# Reading a nanobody interface on a putative pre-16S rRNA nuclease

The starting design is a 120-residue nanobody (VHH) that sits across two helical stretches of its target, a putative pre-16S rRNA nuclease from Gammaproteobacteria. Every structure here is predicted and every binding outcome inferred from those predictions, with nothing measured.

Target sequence: MSDTYLGFDAGAKRLGIAVGEAITGHARALSVLDCDQGIPDWPALESLIREWRPRALIVGIPRHADGSASHSTRLAERFAGELARRTGCSVHRIDEHLSSHEARSELRGRGHPAKVIDAEAARIILETWLSEQSP

Starting nanobody: QVQLQESGGGLVQPGGSLRLSCAASGSLSSFNLLGWYRQAPGKQREQVATIASGGLTYYADSVKGRFTISRDNAKNTVYLQMNSLKPEDTAVYYCNAVRFRSPRRITESWGQGTQVTVSS

The two are predicted to dock like this:
């Protein structure tokens, strides 16, 4: 009886994770896992998913403004596919602007902590998806 | 643009404590990241403590276990509790707020700073 959802900002070095609830429409930044070329610590991630027992998993897919794919796009799509295969959960994709990734990279370059930025990015992804599920 | 005002700085002995406050002119709940940064003379500004919406925190290694960031949304105030202060903590401390505006904008606001001096 889960009303809980998890959201993901998948990157080459880090995976941002957020949790949210459909009844409130709100999400919060949860954590960041380290990645090796887009591959997270799968045992740790699968354990986290079992703990939260989400209804579905939401993955942000960054794209160029013209809809074309980038390296980040392919990495996020690969993560989403592997996530579905390993967990058996419903996985939904939500498009995001590649310029949002670039802005966050700039903020990290100014000394802001990547682990908080990437988890907050996952929150925005999830909250956007939740808002789109309104009747 | 939100206005941020720090207070609580001062002169303290090594091993002492201070609590910094940052009052915001608007609601804190609208910000994605809130944080404290510091800058010693001749040095680059560095991150000290950050708190995301929902409470996730991140601290610089040099302050872990000694400093605690918190917020009170009802008072629109962010705090930095600084314990076990050392001379190397001497700096101007700045409050920072970041809002992720869709789709391409990040809005960043800084306070004017409050001086913390740790000296025997």

Numbering runs sequentially along each chain rather than by an antibody scheme. The binder's CDR1 and CDR2 meet the target helix bearing Val116 and Glu120, and CDR2 also reaches the strand at Ala29 and Leu30. CDR3 lies along the helix bearing Leu107, while framework residues touch the target's loop at His112 and Pro113.

Each candidate makes swaps in the binder and is compared with the incumbent, the best design so far.

## CDR2 and CDR1, from strand to helix

Problem: Binder Leu56 rests on the target's Ala29 and Leu30. What does Leu56→Glu do?

Solution: It is predicted to weaken binding greatly. Glutamate forms a salt bridge with target Arg28 but loses Leu30, and other CDR2 contacts slip. The ion pair apparently cannot repay the lost nonpolar packing.

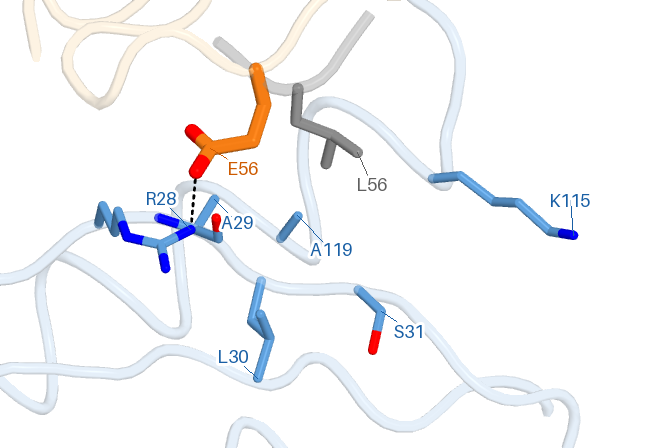
Leu56→Glu near target Arg28, Ala29 and Leu30, with the old side chain gray, the new one orange and target residues blue. Throughout, dashed lines are the polar contacts of just the one model drawn; the text goes by what most predictions agree on, which may be fewer bonds.

Problem: Binder Ser53 hydrogen-bonds to target Glu120 and Arg123, and Tyr58 lies against target Pro113, Lys115 and Val116. How do Ser53→Ala and Tyr58→Arg fare together?

Solution: The candidate ranks far worse. Alanine has no hydroxyl for those bonds, and arginine loses contact with the like-charged Lys115. Either could be responsible.

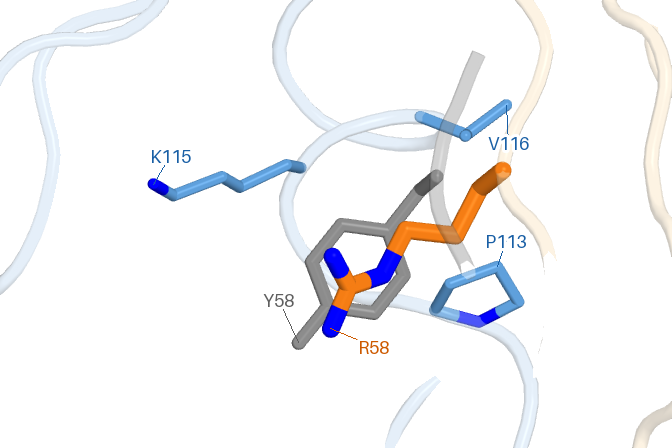
Tyr58→Arg beside target Pro113, Lys115 and Val116.

Problem: Binder Asn32 hydrogen-bonds to target Glu120, while Asn96 only grazes target His112. What follows from Asn32→Met with Asn96→Asp?

Solution: The modelled interaction gets much weaker. Methionine touches target Leu107 and Glu120 without the hydrogen bond, and aspartate adds a charge but hardly any contact. Their effects cannot be separated.

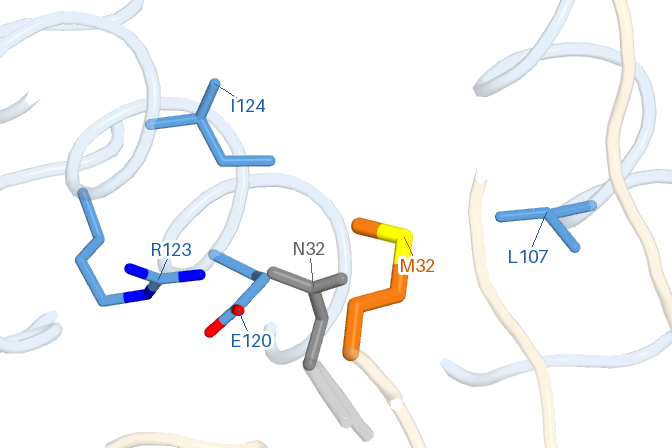
Asn32→Met near target Leu107 and Glu120.

Problem: What if the binder's partner for target Glu120 changes alone, through Asn32→His?

Solution: This ranks worse. Histidine leans on target Glu120 and Ile124 but makes no hydrogen bond there, suggesting that asparagine's compact amide better suits the carboxylate.

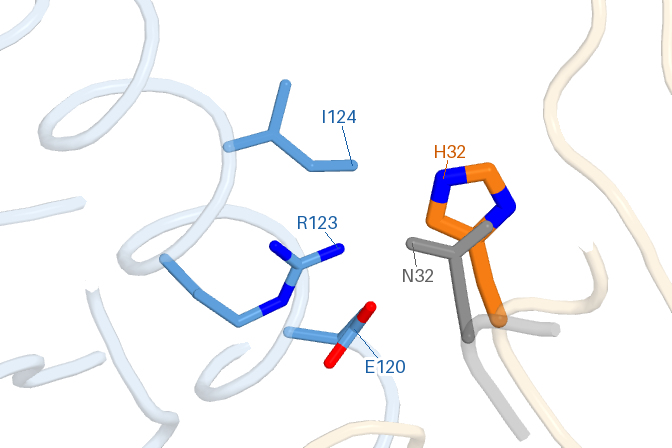
Asn32→His beside target Glu120, Arg123 and Ile124.

## CDR3 and the surrounding surface

Problem: Binder Phe100 spans the target's Leu107, Glu120 and Ile124. What happens with Phe100→Val?

Solution: Predicted binding weakens sharply. Valine only brushes Leu107. It is hydrophobic, but probably too short to fill the space between the helices.

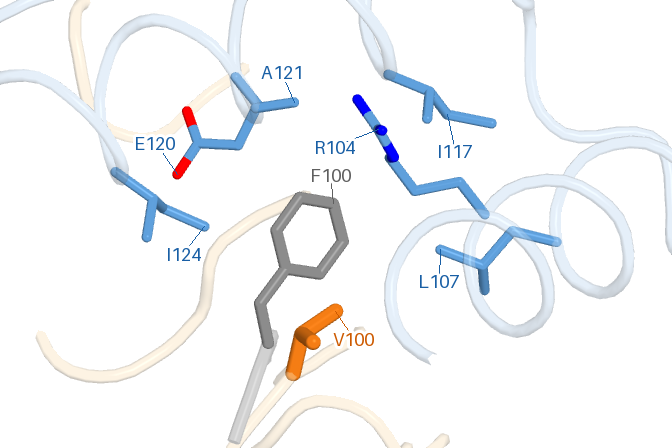
Phe100→Val among target Leu107, Glu120 and Ile124.

Problem: Binder Tyr58 covers target Pro113, Lys115 and Val116, and Asn96 is just within reach of target His112. What do Tyr58→Trp and Asn96→His do?

Solution: The pair ranks far worse. No reliable binding pose emerges, so contacts cannot explain the result, though both side chains are larger and crowding is conceivable.

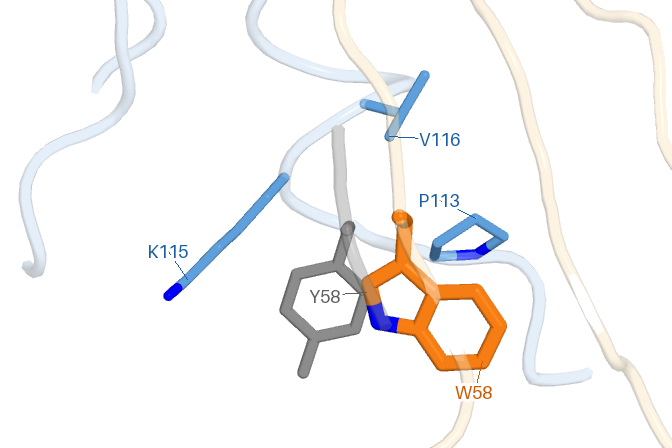
Tyr58→Trp with target Pro113, Lys115 and Val116.

Problem: Binder Arg104 touches target Ser99, while Glu108 salt-bridges to target Arg110 and hydrogen-bonds to His112. What comes of reversing both charges with Arg104→Asp and Glu108→Lys?

Solution: The swaps are predicted to weaken binding considerably. Aspartate makes little contact. Lysine reaches target Leu107 but loses both polar links and puts a positive charge near Arg110. Repulsion is a likely contributor, although neither swap is tested alone.

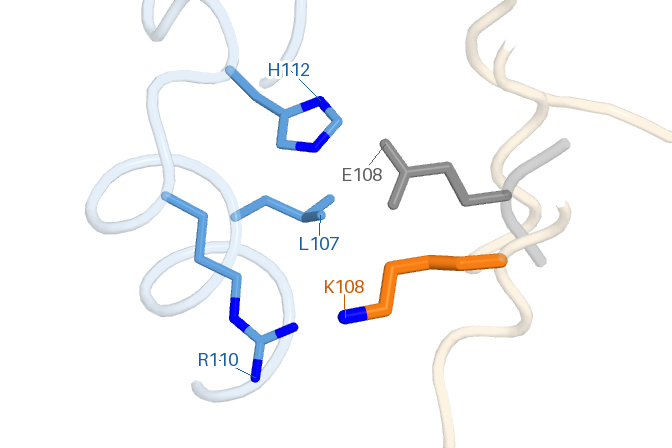
Glu108→Lys near target Leu107, Arg110 and His112.

Problem: Binder Thr50 sits on target Pro113 and Val116, and Ile106 on target Ala103 and Leu107. How does Thr50→Tyr with Ile106→Val compare?

Solution: It ranks much worse, and its placement on the target is too uncertain to interpret. One side chain grows and the other shrinks, but neither can be singled out.

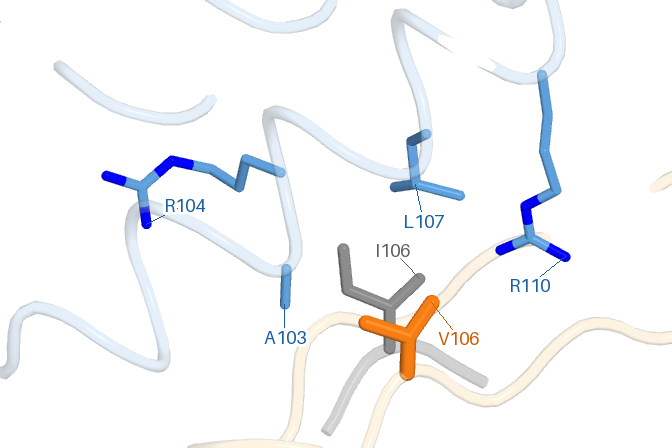
Ile106→Val with target Ala103 and Leu107.

Problem: Binder Pro103 touches the target's His97. What is the effect of Pro103→Ala?

Solution: The modelled interaction is essentially unchanged, and the incumbent stays. The new alanine merely skims target Ser99, Ser100 and Ala103, so the His97 contact seems to matter little.

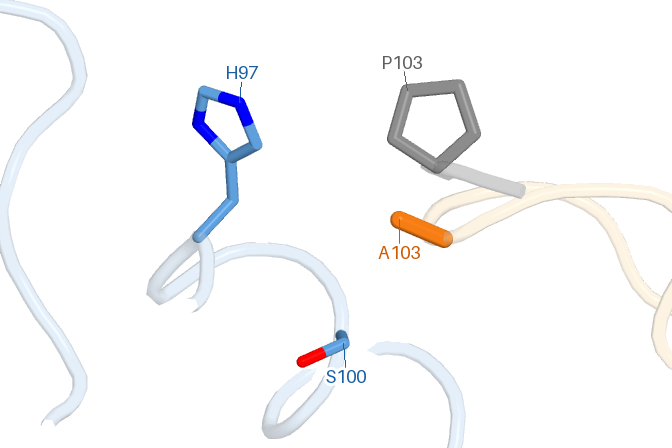
Pro103→Ala near target His97 and Ser100.

Problem: Binder Ile106 lies against target Ala103 and Leu107. What about Ile106→Pro?

Solution: This is predicted to strengthen binding, and the candidate becomes the incumbent. Proline keeps both contacts. Nearby, binder Ser102 hydrogen-bonds to target Ser100, the backbone of binder Pro103 bonds to target Ser99, and binder Arg105 salt-bridges to target Glu106. Proline restricts backbone rotation and may hold CDR3 in a shape that fits this helix.

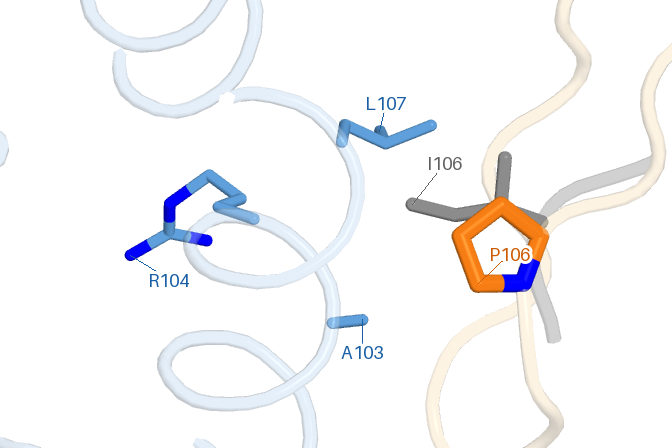
Ile106→Pro beside target Ala103, Arg104 and Leu107.

Problem: Binder Phe100 meets target Leu107, Glu120 and Ile124, and Ser102 now bonds to target Ser100. What do Phe100→Met and Ser102→Gly bring?

Solution: The candidate ranks about level and is not carried forward. Methionine keeps all three contacts and adds target Arg104, while glycine has no stable partner. A long nonpolar chain can apparently stand in for the ring, though the swaps might offset each other.

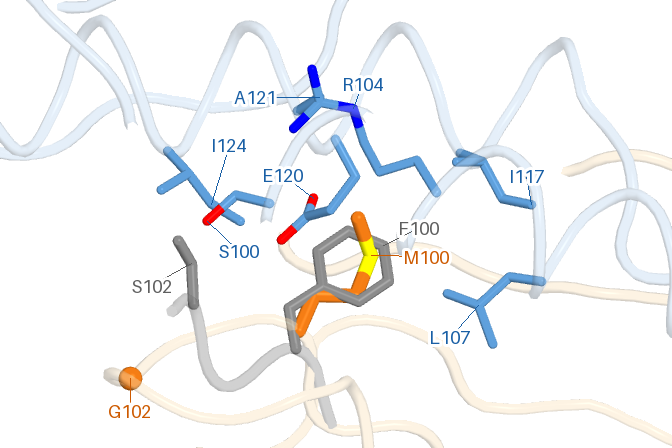
Phe100→Met and Ser102→Gly near target Ser100, Arg104, Leu107 and Ile124.

## CDR2 and CDR1 around the target's Val116

Problem: Binder Ala52 scarcely reaches target Val116 and Glu120, while Tyr58 contacts target Pro113, Lys115 and Val116. Where do Ala52→Leu and Tyr58→Phe lead?

Solution: The modelled interaction gets stronger, and both swaps enter the incumbent. Leucine reaches target Ala119. Phenylalanine leaves Pro113, keeps Lys115 and Val116, and adds target Val32 and Ala119. Fuller coverage of this nonpolar patch plausibly outweighs a few lost contacts, including binder Ser102's hydrogen bond. The credit belongs to the pair.

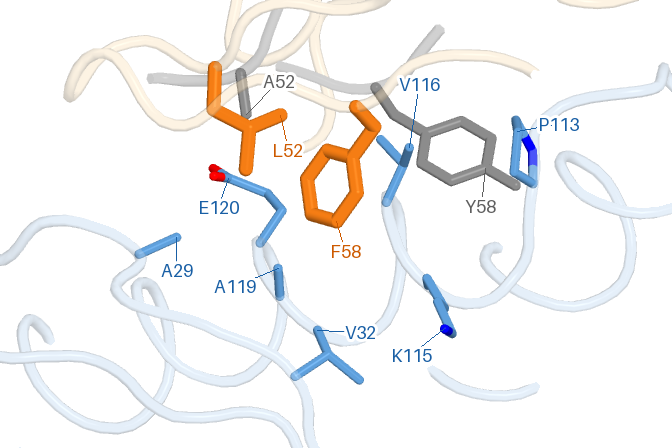
Ala52→Leu and Tyr58→Phe near target Val32, Lys115, Val116 and Ala119.

Problem: Binder Leu56 still sits on target Ala29 and Leu30. How does Leu56→Arg perform?

Solution: It ranks far worse. Arginine hydrogen-bonds to the Leu30 backbone, but leucine's packing goes and binder Phe58 loses target Val32. With both charges faring badly here, the site seems to prefer a nonpolar side chain.

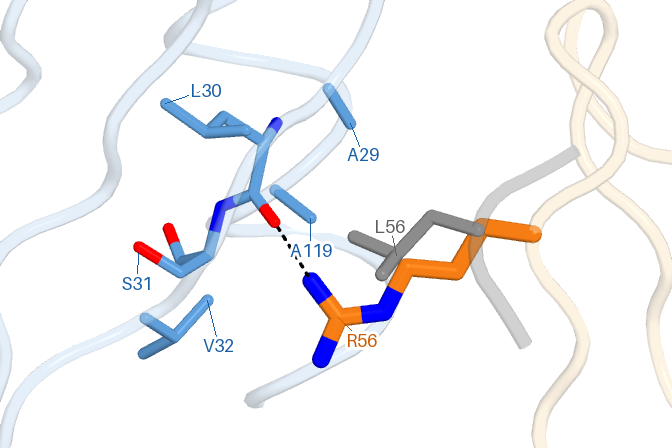
Leu56→Arg beside target Ala29, Leu30 and Val32.

Problem: Binder Leu33 rests against target Val116 and Glu120, and Ser102 now only brushes target Ser100. What results from Leu33→Met with Ser102→Gly?

Solution: Predicted binding strengthens, making this the new incumbent. Methionine bridges target His112 and Val116, while glycine makes only glancing contacts. Binder Phe100 gains target Ile117, and the backbone of binder Pro103 bonds to target Ser99. A flexible side chain and a freer backbone may help the loops settle, but neither swap is isolated.

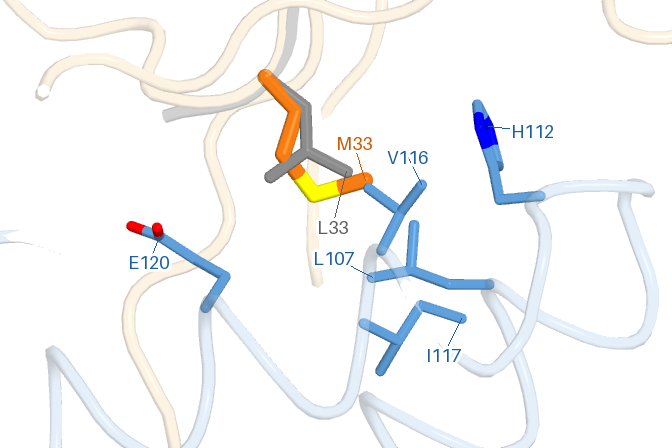
Leu33→Met near target His112, Val116 and Glu120.

## Across the three binding loops

Problem: Binder Pro103 bonds through its backbone to target Ser99, and binder Arg104 hardly touches target Ala103. What changes with Pro103→Thr and Arg104→Ile?

Solution: Predicted binding holds about steady, so the incumbent remains. Threonine keeps the backbone bond and touches target His97, while isoleucine stays peripheral. These side chains probably contribute little.

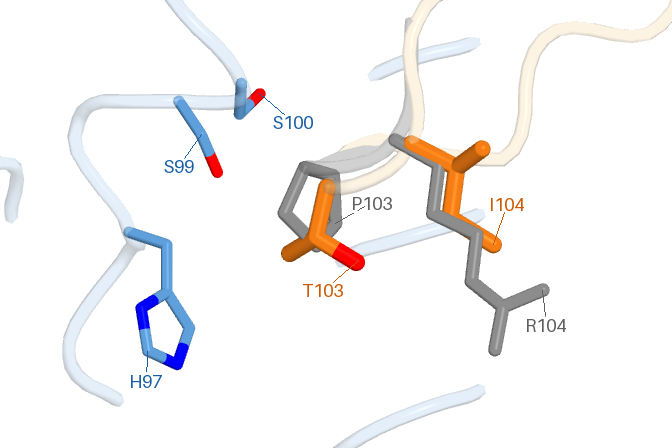
Pro103→Thr and Arg104→Ile near target His97, Ser99 and Ser100.

Problem: Binder Met33 contacts target His112 and Val116, and Leu52 now lies against target Glu120. What do Met33→Leu and Leu52→Phe produce?

Solution: The modelled interaction becomes far weaker. Leucine loses His112, while phenylalanine spreads over target Val116, Ala119 and Glu120. CDR3 loses its contact with target Ile117 and its salt bridge to target Glu106. The ring may shift the binder, though the return to leucine could also matter.

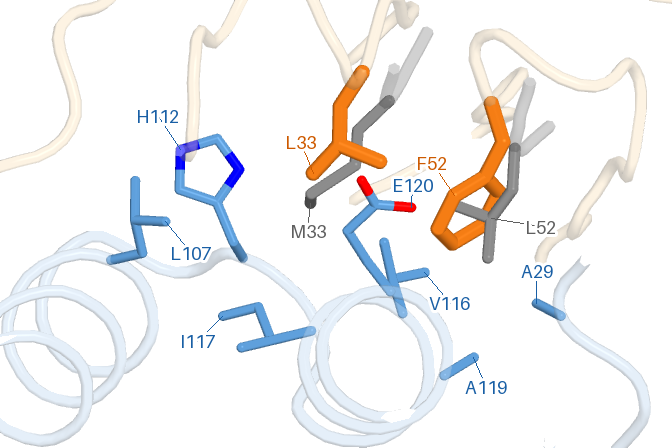
Met33→Leu and Leu52→Phe near target His112, Val116, Ala119 and Glu120.

Problem: Binder Pro106 sits against target Ala103, Glu106 and Leu107. What does Pro106→Lys do?

Solution: The candidate ranks much worse. Lysine salt-bridges to target Glu106, but leaves Ala103 and comes close to the positive Arg110. Binder Asn32 also loses its bond to target Glu120. Repulsion and a looser loop may outweigh the new ion pair.

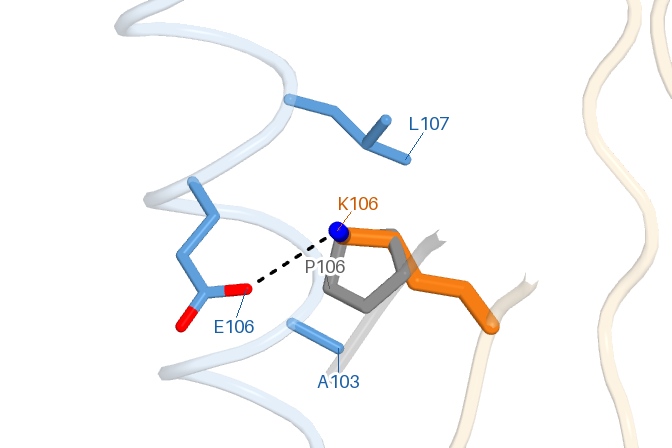
Pro106→Lys beside target Ala103, Glu106 and Leu107.

Problem: Binder Met33 touches target His112 and Val116, and Phe58 covers target Val32, Lys115, Val116 and Ala119. How do Met33→Phe and Phe58→Tyr fare?

Solution: Together they are predicted to weaken binding. Phenylalanine trades His112 for target Glu120, tyrosine loses Val32 and Ala119, and several CDR3 contacts disappear. A hydroxyl may suit that nonpolar patch poorly, but either swap could contribute.

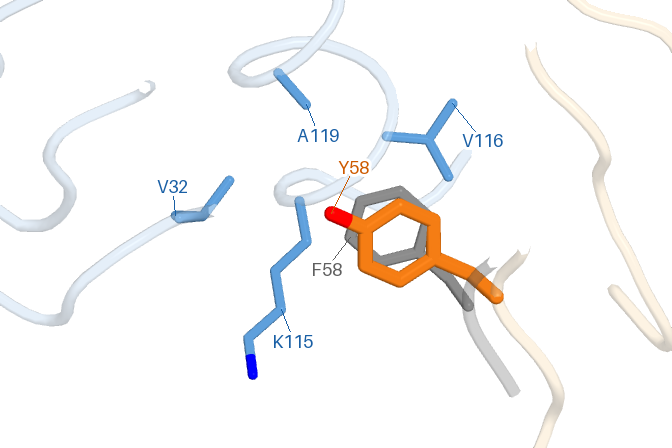
Phe58→Tyr near target Val32, Lys115, Val116 and Ala119.

## The interface as a whole

The best design carries Leu33→Met, Ala52→Leu, Tyr58→Phe, Ser102→Gly and Ile106→Pro. It ranks far better than the start, and its interface is predicted with confidence.

Final nanobody: QVQLQESGGGLVQPGGSLRLSCAASGSLSSFNMLGWYRQAPGKQREQVATILSGGLTFYADSVKGRFTISRDNAKNTVYLQMNSLKPEDTAVYYCNAVRFRGPRRPTESWGQGTQVTVSS

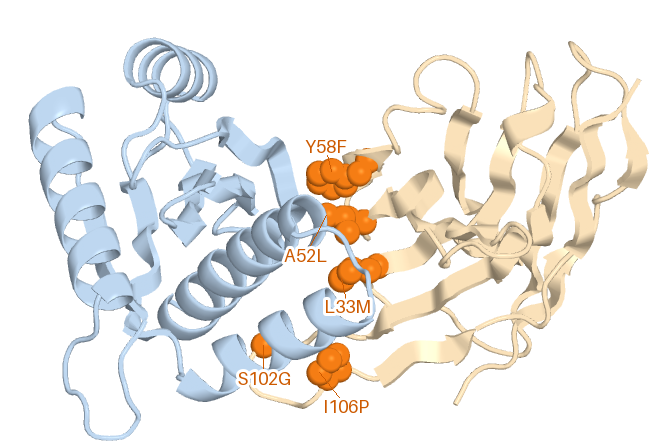
The whole final complex, with the target pale blue, the binder pale orange and side chains that differ from the start as orange spheres.

The predictions favor nonpolar coverage of the target's helices and adjoining strand. Binder position 100 needs a long hydrophobic side chain, phenylalanine or perhaps methionine, to reach target Leu107 and Ile124. Leucine suits position 56 against the strand, and proline suits position 106 against target Ala103 and Leu107. Met33, Leu52 and Phe58 are favored around target Val116, though each arrives in a paired swap.

The favored polar anchors are binder Asn32 with target Glu120 and, on less direct evidence, binder Glu108 with target Arg110 and His112. Binder positions 103 and 104 appear more forgiving.

The predictions argue against charge at binder position 56, a short side chain at 100, and lysine near target Arg110. Larger rings at binder positions 33, 50, 52 and 58 also warrant caution, though they are seen only in combinations. On this surface, a new salt bridge is a poor trade when it costs existing packing.